Scientist: The target is the bacterial UPF0235 protein ENJ37_09840, or possibly one domain of it, and the binder is a 122-residue nanobody.

Target sequence: MAAVLRDADGGVVVTVRVRPRSSRDSVDGASDGALRVRIAAAPVDGGANRRLVDFIASVLGVRRSQVELAGGPRSRTKRLYVRGLTAGEAARRLGLERGGGSREGGGS

Starting nanobody: QVQLQESGGGLVQAGGSLRLSCAASGTFGVINEMGWYRQAPGKERELVASISLIGSTNYADSVKGRFTISRDNAKNTVYLQMNSLKPEDTAVYYCAVRVIPRRPGGDFLDYWGQGTQVTVSS

What is the site like?

Colleague: It spans helices, strands and loops, with both hydrophobic and charged residues. Every structure and binding outcome here is computed, not measured. Numbering runs sequentially along each chain, without an antibody scheme.

Scientist: Would p.Ser56Asp, in the nanobody's CDR2, be worth keeping?

Colleague: No, predicted binding declines. The substitution adds a negative charge, but neither version has a reliable placement on the target, so contacts cannot explain the result. The starting sequence remains the working design.

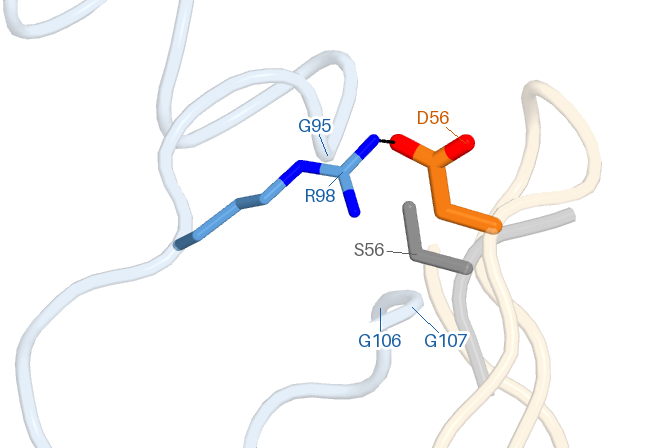
The substitution p.Ser56Asp, with the old side chain gray, the new one orange, and target Gly95, Arg98, Gly106 and Gly107 blue. These views use one predicted model apiece and draw its polar contacts as dashes; the text follows the consensus of the predictions, so the two can differ.

Scientist: Does p.Leu53Asn + p.Pro104Lys bind less well than the working design?

Colleague: Yes, less well by prediction. CDR2 trades a hydrophobic side chain for an amide, and CDR3 a rigid proline for a flexible cation. The pose is still uncertain, and their effects cannot be separated.

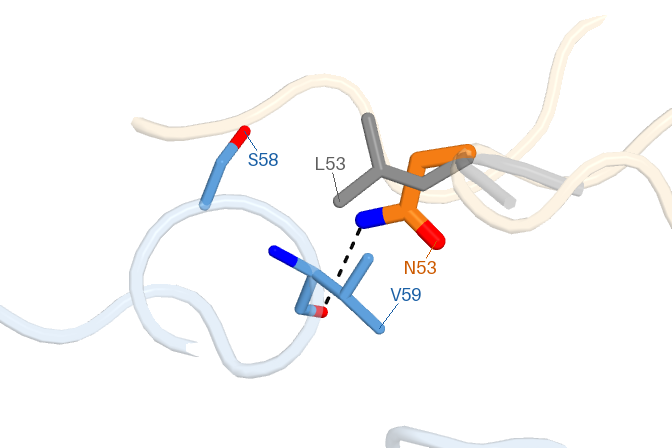
The p.Leu53Asn site with target Ser58 and Val59, the old binder laid onto the new pose.

Scientist: After p.Phe108Leu in CDR3, does binding go down?

Colleague: Yes, it is predicted to fall. Leucine stays hydrophobic but is smaller and lacks the aromatic ring. Without a dependable pose, the cause stays open.

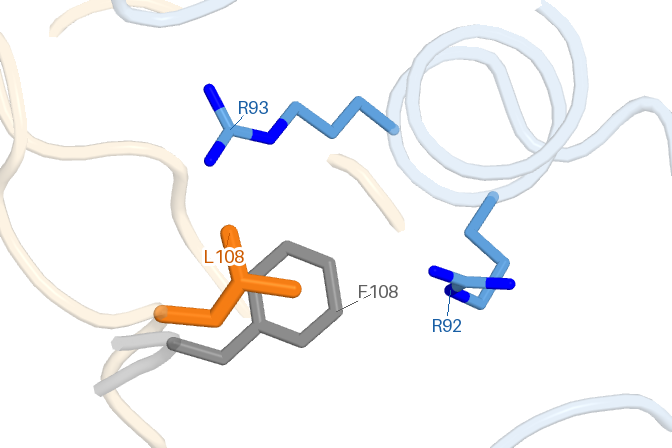
The p.Phe108Leu site with target Arg92 and Arg93.

Scientist: Imagine a design differing only by p.Val30Asn + p.Ser52Thr. How would its affinity compare?

Colleague: Predicted affinity is higher, and this becomes the working design. A credible pose emerges, with Asn30 in CDR1 against target Val59 and Thr52 in CDR2 against target Gly95. The substitutions arrive together, so neither takes the credit alone.

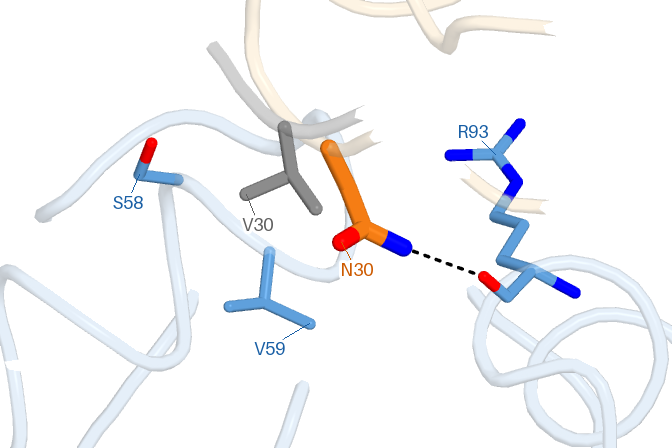
The p.Val30Asn site with target Ser58, Val59 and Arg93.

Scientist: Would p.Asn32Val in CDR1 be worth adopting?

Colleague: Yes, modelled binding improves, so it is kept. Asn32 hydrogen-bonds to the backbone of target Arg92, whereas valine rests against target Arg93. Binder Glu33 also gains contact with target Arg103. Arginine has a hydrocarbon stem beneath its charged tip, which may suit a nonpolar neighbour.

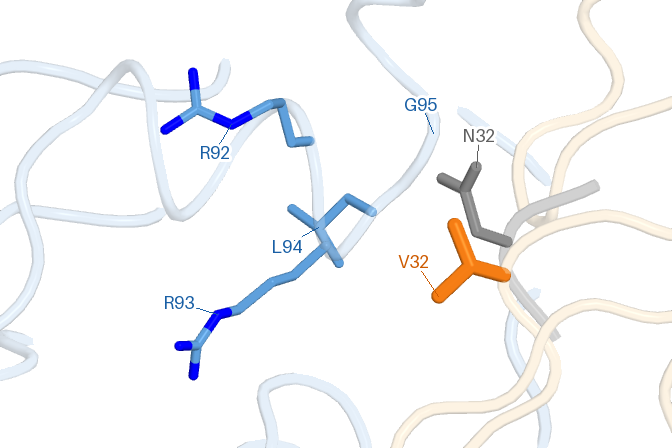
The p.Asn32Val site with target Arg92, Arg93, Leu94 and Gly95.

Scientist: Does p.Val32Ala, at that same position, bind less well?

Colleague: Yes, far less well in the prediction, so valine stays. Alanine only grazes target Arg93, and binder Glu33 loses its packing with target Arg103. A lone methyl group is probably too short to fill the space.

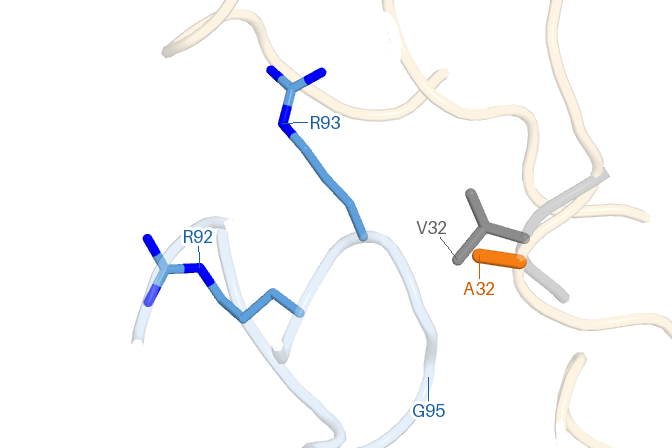
The p.Val32Ala site with target Arg92, Arg93 and Gly95.

Scientist: Does binding drop after p.Asp110Ala in CDR3?

Colleague: No, predicted binding rises, and alanine is carried forward. Aspartate has no lasting target contact, while Ala110 forms backbone-to-backbone hydrogen bonds with target Arg103 and Gly105. The pose shifts: binder Val32 reaches target Leu94, Ile100 meets target Leu60, and the Pro101 backbone bonds to target Arg93. Binder Glu33 and Tyr37 give up their contacts with target Arg103, including the Glu33 salt bridge. Removing the carboxylate may let the two backbones pair.

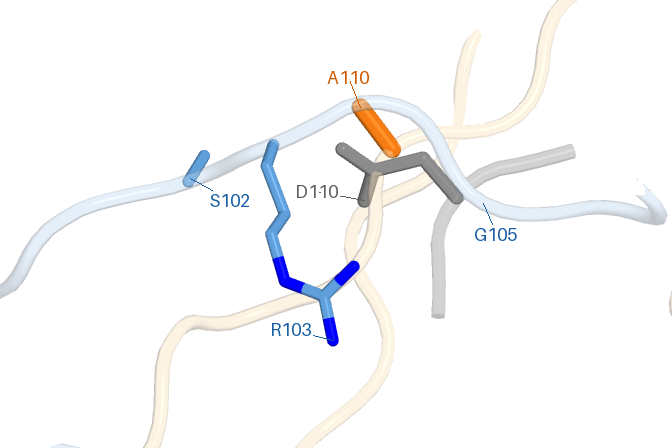
The p.Asp110Ala site with target Ser102, Arg103 and Gly105.

Scientist: Suppose the design carries p.Asn30Met + p.Pro101Tyr + p.Pro104Glu. How does affinity compare?

Colleague: Computed affinity is far lower, and no trustworthy pose remains. In the working design, Asn30 hydrogen-bonds to the backbone of target Val59 and Arg93, while in CDR3 Pro101 bonds to target Arg93 and Pro104 touches target Leu85. Losing the amide and two loop-stiffening prolines could all contribute.

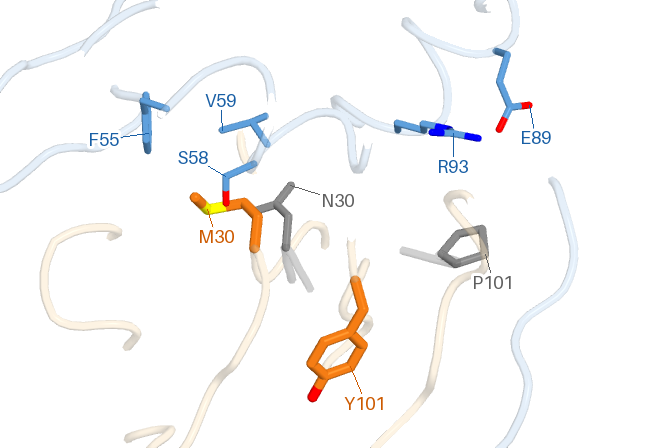
The p.Asn30Met + p.Pro101Tyr sites with target Phe55, Ser58, Val59, Glu89 and Arg93.

Scientist: Is p.Leu109Asp in CDR3 worth keeping?

Colleague: No, binding is expected to weaken. Leucine lies against target Arg103 and Gly105, but aspartate finds no steady partner, despite that arginine's opposite charge. Binder Val32, Arg98 and Pro101 also lose contacts with target Leu94, Ser102 and Arg93, respectively. Nonpolar packing seems more useful here than charge.

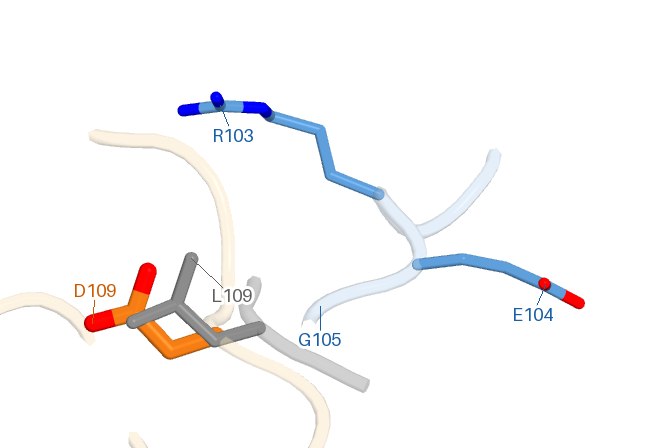
The p.Leu109Asp site with target Arg103, Glu104 and Gly105.

Scientist: Does p.Ile100Thr, also in CDR3, bind less well than the working design?

Colleague: Yes, less well as modelled, so isoleucine stays. It touches target Leu60 and Arg93, whereas threonine keeps only Arg93, and binder Pro101 loses its backbone bond to that arginine. The smaller, more polar side chain probably cannot cover the hydrophobic leucine.

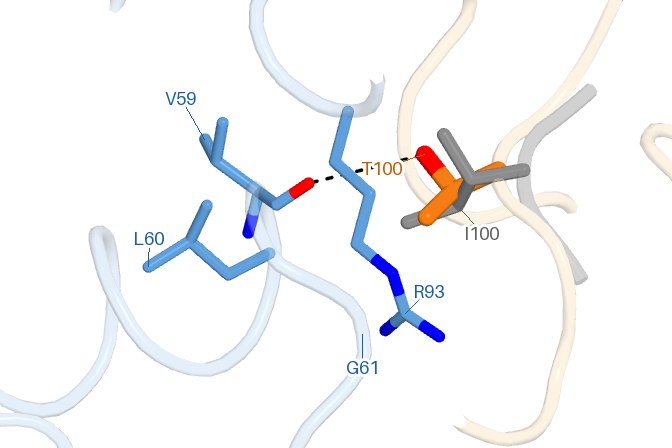
The p.Ile100Thr site with target Val59, Leu60, Gly61 and Arg93.

Scientist: After p.Leu109Ile, does binding go down?

Colleague: No, predicted binding stays about level, and the working design keeps leucine. Isoleucine retains the contact with target Arg103 but not Gly105. Set beside the aspartate result, this suggests that hydrophobic packing against the arginine is what counts.

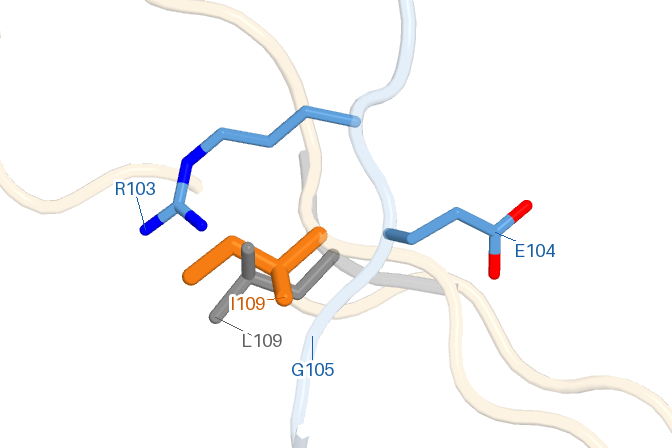
The p.Leu109Ile site with target Arg103, Glu104 and Gly105.

Scientist: Imagine CDR3 with p.Pro104Leu + p.Gly105Gln + p.Asp107Ser. Where would affinity stand?

Colleague: Far lower, by prediction, and the binder can no longer be placed with confidence. Beforehand, Pro104 contacts target Leu85, the binder's Gly105 backbone bonds to target Glu89, and Asp107 sits against target Gly101 and Arg103. The loop may change shape, but no single substitution can be blamed.

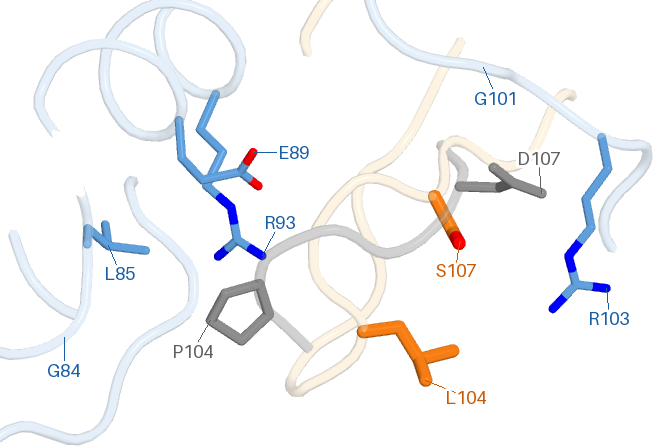
The p.Pro104Leu + p.Asp107Ser sites with target Leu85, Glu89, Gly101 and Arg103, the variant laid onto the earlier pose.

Scientist: Would p.Pro104Val be worth adopting?

Colleague: Not especially; computed binding barely changes, and it is not taken up. Valine keeps the contact with target Leu85 and adds one with Glu89. Either compact nonpolar residue apparently serves, so the proline ring looks dispensable.

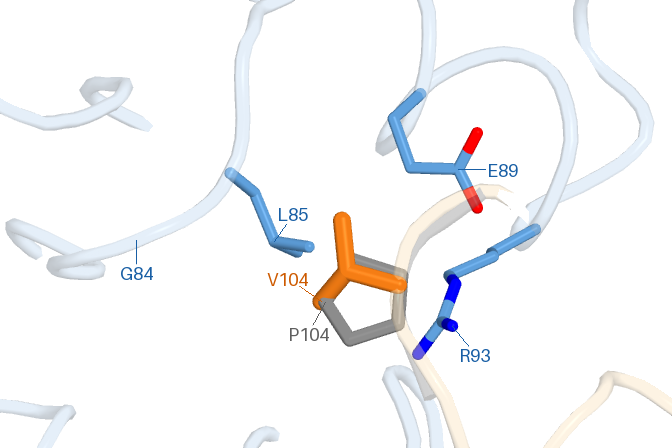
The p.Pro104Val site with target Gly84, Leu85, Glu89 and Arg93.

Scientist: Does the design with p.Arg98Tyr in CDR3 bind less well?

Colleague: Yes, predicted binding is much weaker, with no reliable pose. The binder's Arg98 hydrogen-bonds to target Ser102. A rigid, neutral ring probably cannot reproduce arginine's reach and multiple hydrogen-bond donors beside this glycine-rich stretch.

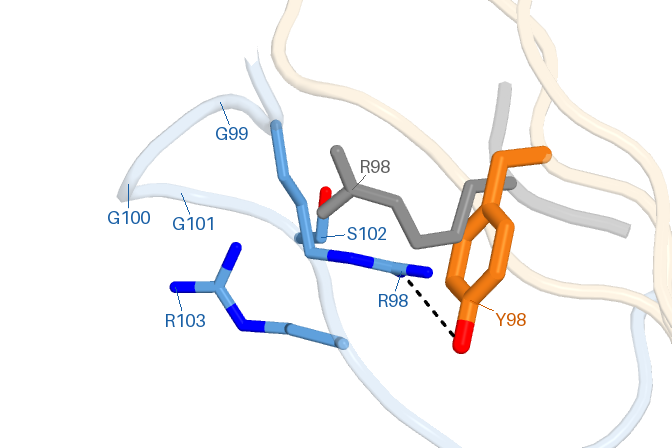
The binder's p.Arg98Tyr site with target Gly99, Gly100, Gly101 and Ser102.

Scientist: Does binding fall after p.Leu53Val in CDR2?

Colleague: Yes, it falls sharply in the prediction. Leucine bridges target Val27 and Leu94, while valine reaches only Leu94. A new contact between binder Ile54 and target Gly95 does not compensate. Both side chains are hydrophobic, so length and shape seem to matter.

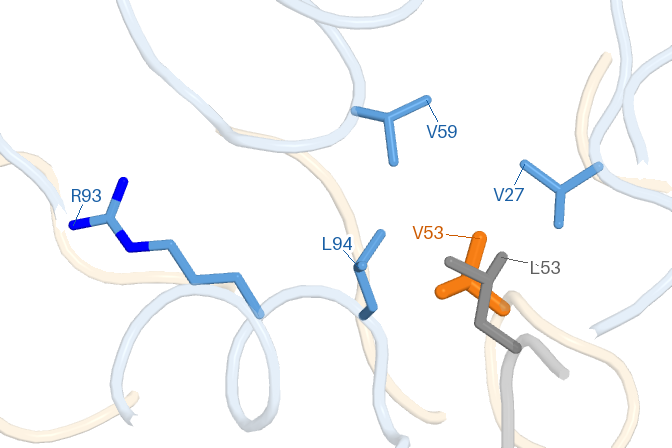
The p.Leu53Val site with target Val27, Val59, Arg93 and Leu94.

Scientist: Picture the working design with p.Glu33Tyr + p.Leu53Met. How would affinity compare?

Colleague: Expected affinity is far lower, and the pose becomes uncertain. Tyrosine cannot form the salt bridge that Glu33 in CDR1 makes with target Arg98, and methionine may fit target Val27 and Leu94 differently from leucine. Either or both could be responsible.

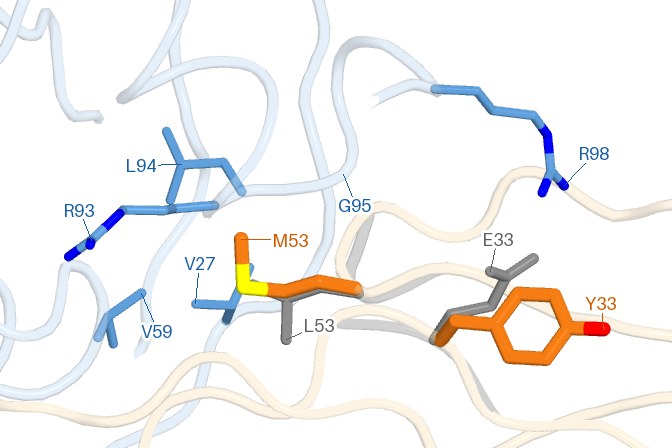
The p.Glu33Tyr + p.Leu53Met sites with target Val27, Leu94 and Arg98, the variant laid onto the earlier pose.

Scientist: Would p.Pro104Val + p.Asp107Pro + p.Ala110Asn be worth keeping?

Colleague: Yes, predicted binding improves, making this the working design. Val104 still contacts target Leu85, Pro107 lies against target Ser102 and Arg103 instead of Gly101 and Arg103, and Asn110 preserves the backbone pairing. Binder Pro101 and Phe108 gain packing with target Arg93, although Pro101 loses its hydrogen bond there. Binder Leu109 also leaves target Gly105, and binder Arg102 approaches the like-charged target Arg103. Pro107 might steady the loop, but the gain belongs to the combination.

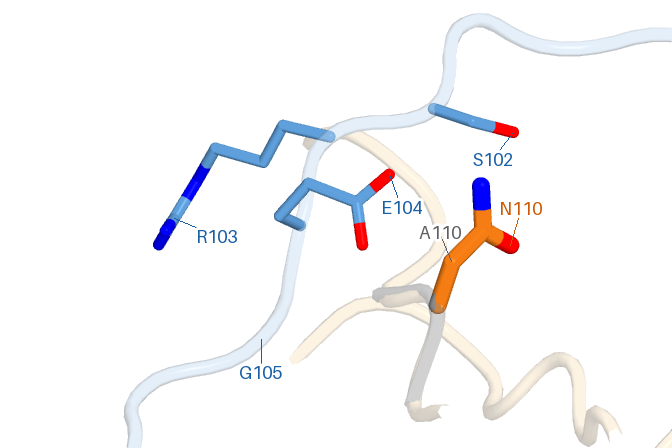
The p.Ala110Asn site with target Ser102, Arg103, Glu104 and Gly105.

Scientist: Does a binder with p.Arg103Gly + p.Leu109Ile in CDR3 bind less well?

Colleague: Yes, far less well as computed. The binder's Arg103 backbone bonds to target Arg93, whereas glycine merely brushes target Gly61 and Arg93. Binder Val32 and Pro101 lose packing with target Leu94 and Arg93, though the like-charge encounter disappears too. Ile109 still touches target Arg103 and is neutral in the earlier design, so glycine's flexibility is the likelier cause, without being isolated.

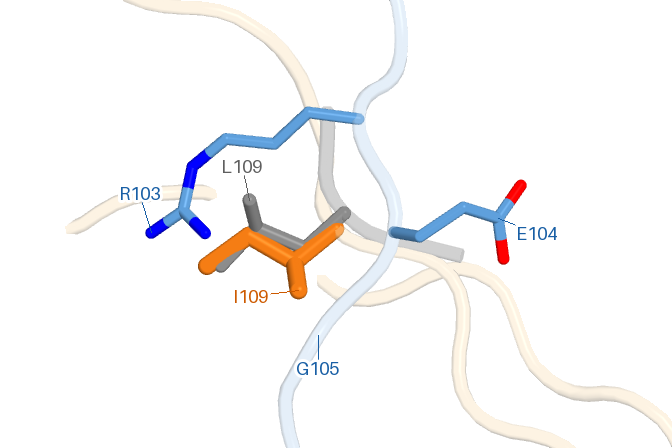
The p.Leu109Ile site with target Arg103, Glu104 and Gly105.

Scientist: Imagine p.Gly29Phe in CDR1 as the only difference. How would affinity compare?

Colleague: Predicted affinity is much lower. The binder's glycine has no steady contact, while phenylalanine meets target Ser58 and Gly61, and binder Thr52 gains packing and a hydrogen bond with target Gly95. However, binder Asn30 loses its bonds to the backbone of target Val59 and Arg93, and Val32 loses target Leu94. The bulky ring seems to displace more valuable interactions than it adds.

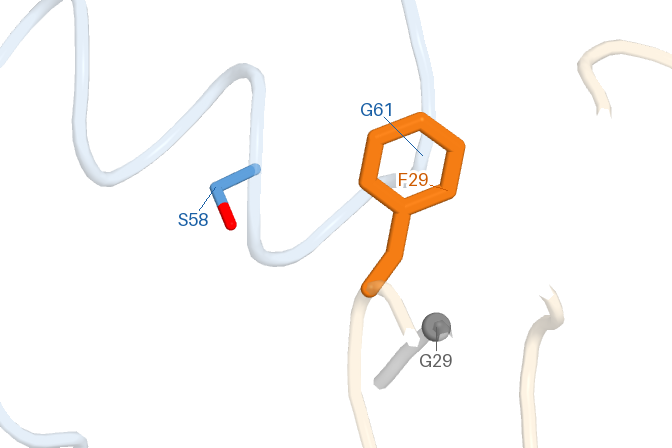
The p.Gly29Phe site with target Ser58 and Gly61, the old binder laid onto the new pose.

Scientist: Which design is best overall?

Colleague: The one carrying p.Val30Asn + p.Asn32Val + p.Ser52Thr + p.Pro104Val + p.Asp107Pro + p.Asp110Asn relative to the start. Its predicted binding is far better than the starting nanobody's, and its interface is modelled with confidence.

Final sequence: QVQLQESGGGLVQAGGSLRLSCAASGTFGNIVEMGWYRQAPGKERELVASITLIGSTNYADSVKGRFTISRDNAKNTVYLQMNSLKPEDTAVYYCAVRVIPRRVGGPFLNYWGQGTQVTVSS

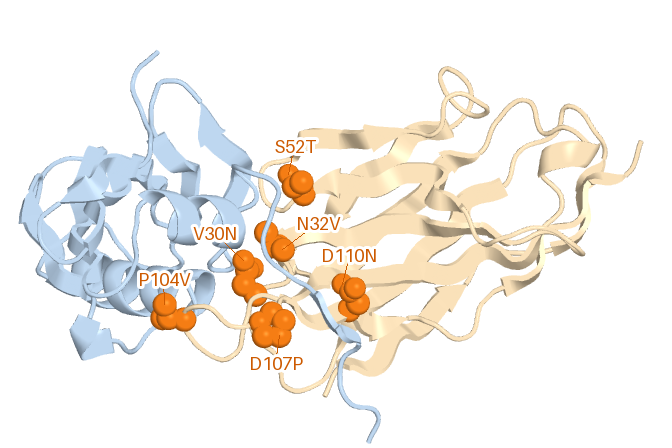
The whole final complex, with the target pale blue, the binder pale orange, and side chains that differ from the start as orange spheres.

Scientist: What does this target want from a binder?

Colleague: The predictions favor nonpolar side chains with enough reach: binder Val32 against target Arg93 and Leu94, Leu53 across target Val27 and Leu94, and Ile100 against target Leu60 and Arg93. Proline or valine serves at binder position 104, beside target Leu85.

They also favor CDR3 pairing with the target's tail, backbone to backbone, through binder Phe108 and position 110. Phe108 also packs against target Arg92 and Arg93, and position 110 pairs as neutral alanine or asparagine. Between them, leucine or isoleucine at 109 covers target Arg103.

The favored polar anchors are binder Asn30, bonding to the backbone of target Val59 and Arg93, and binder Arg98, bonding to target Gly99, Gly100 and Ser102. Binder Glu33 adds a salt bridge to target Arg98, though neither it nor Asn30 is changed alone.

The predictions disfavor shorter side chains at binder positions 32, 53 and 100, aspartate at 109 or 110, phenylalanine at 29 and tyrosine at 98. A new contact is worth little if it costs the ones that hold the loops against the target.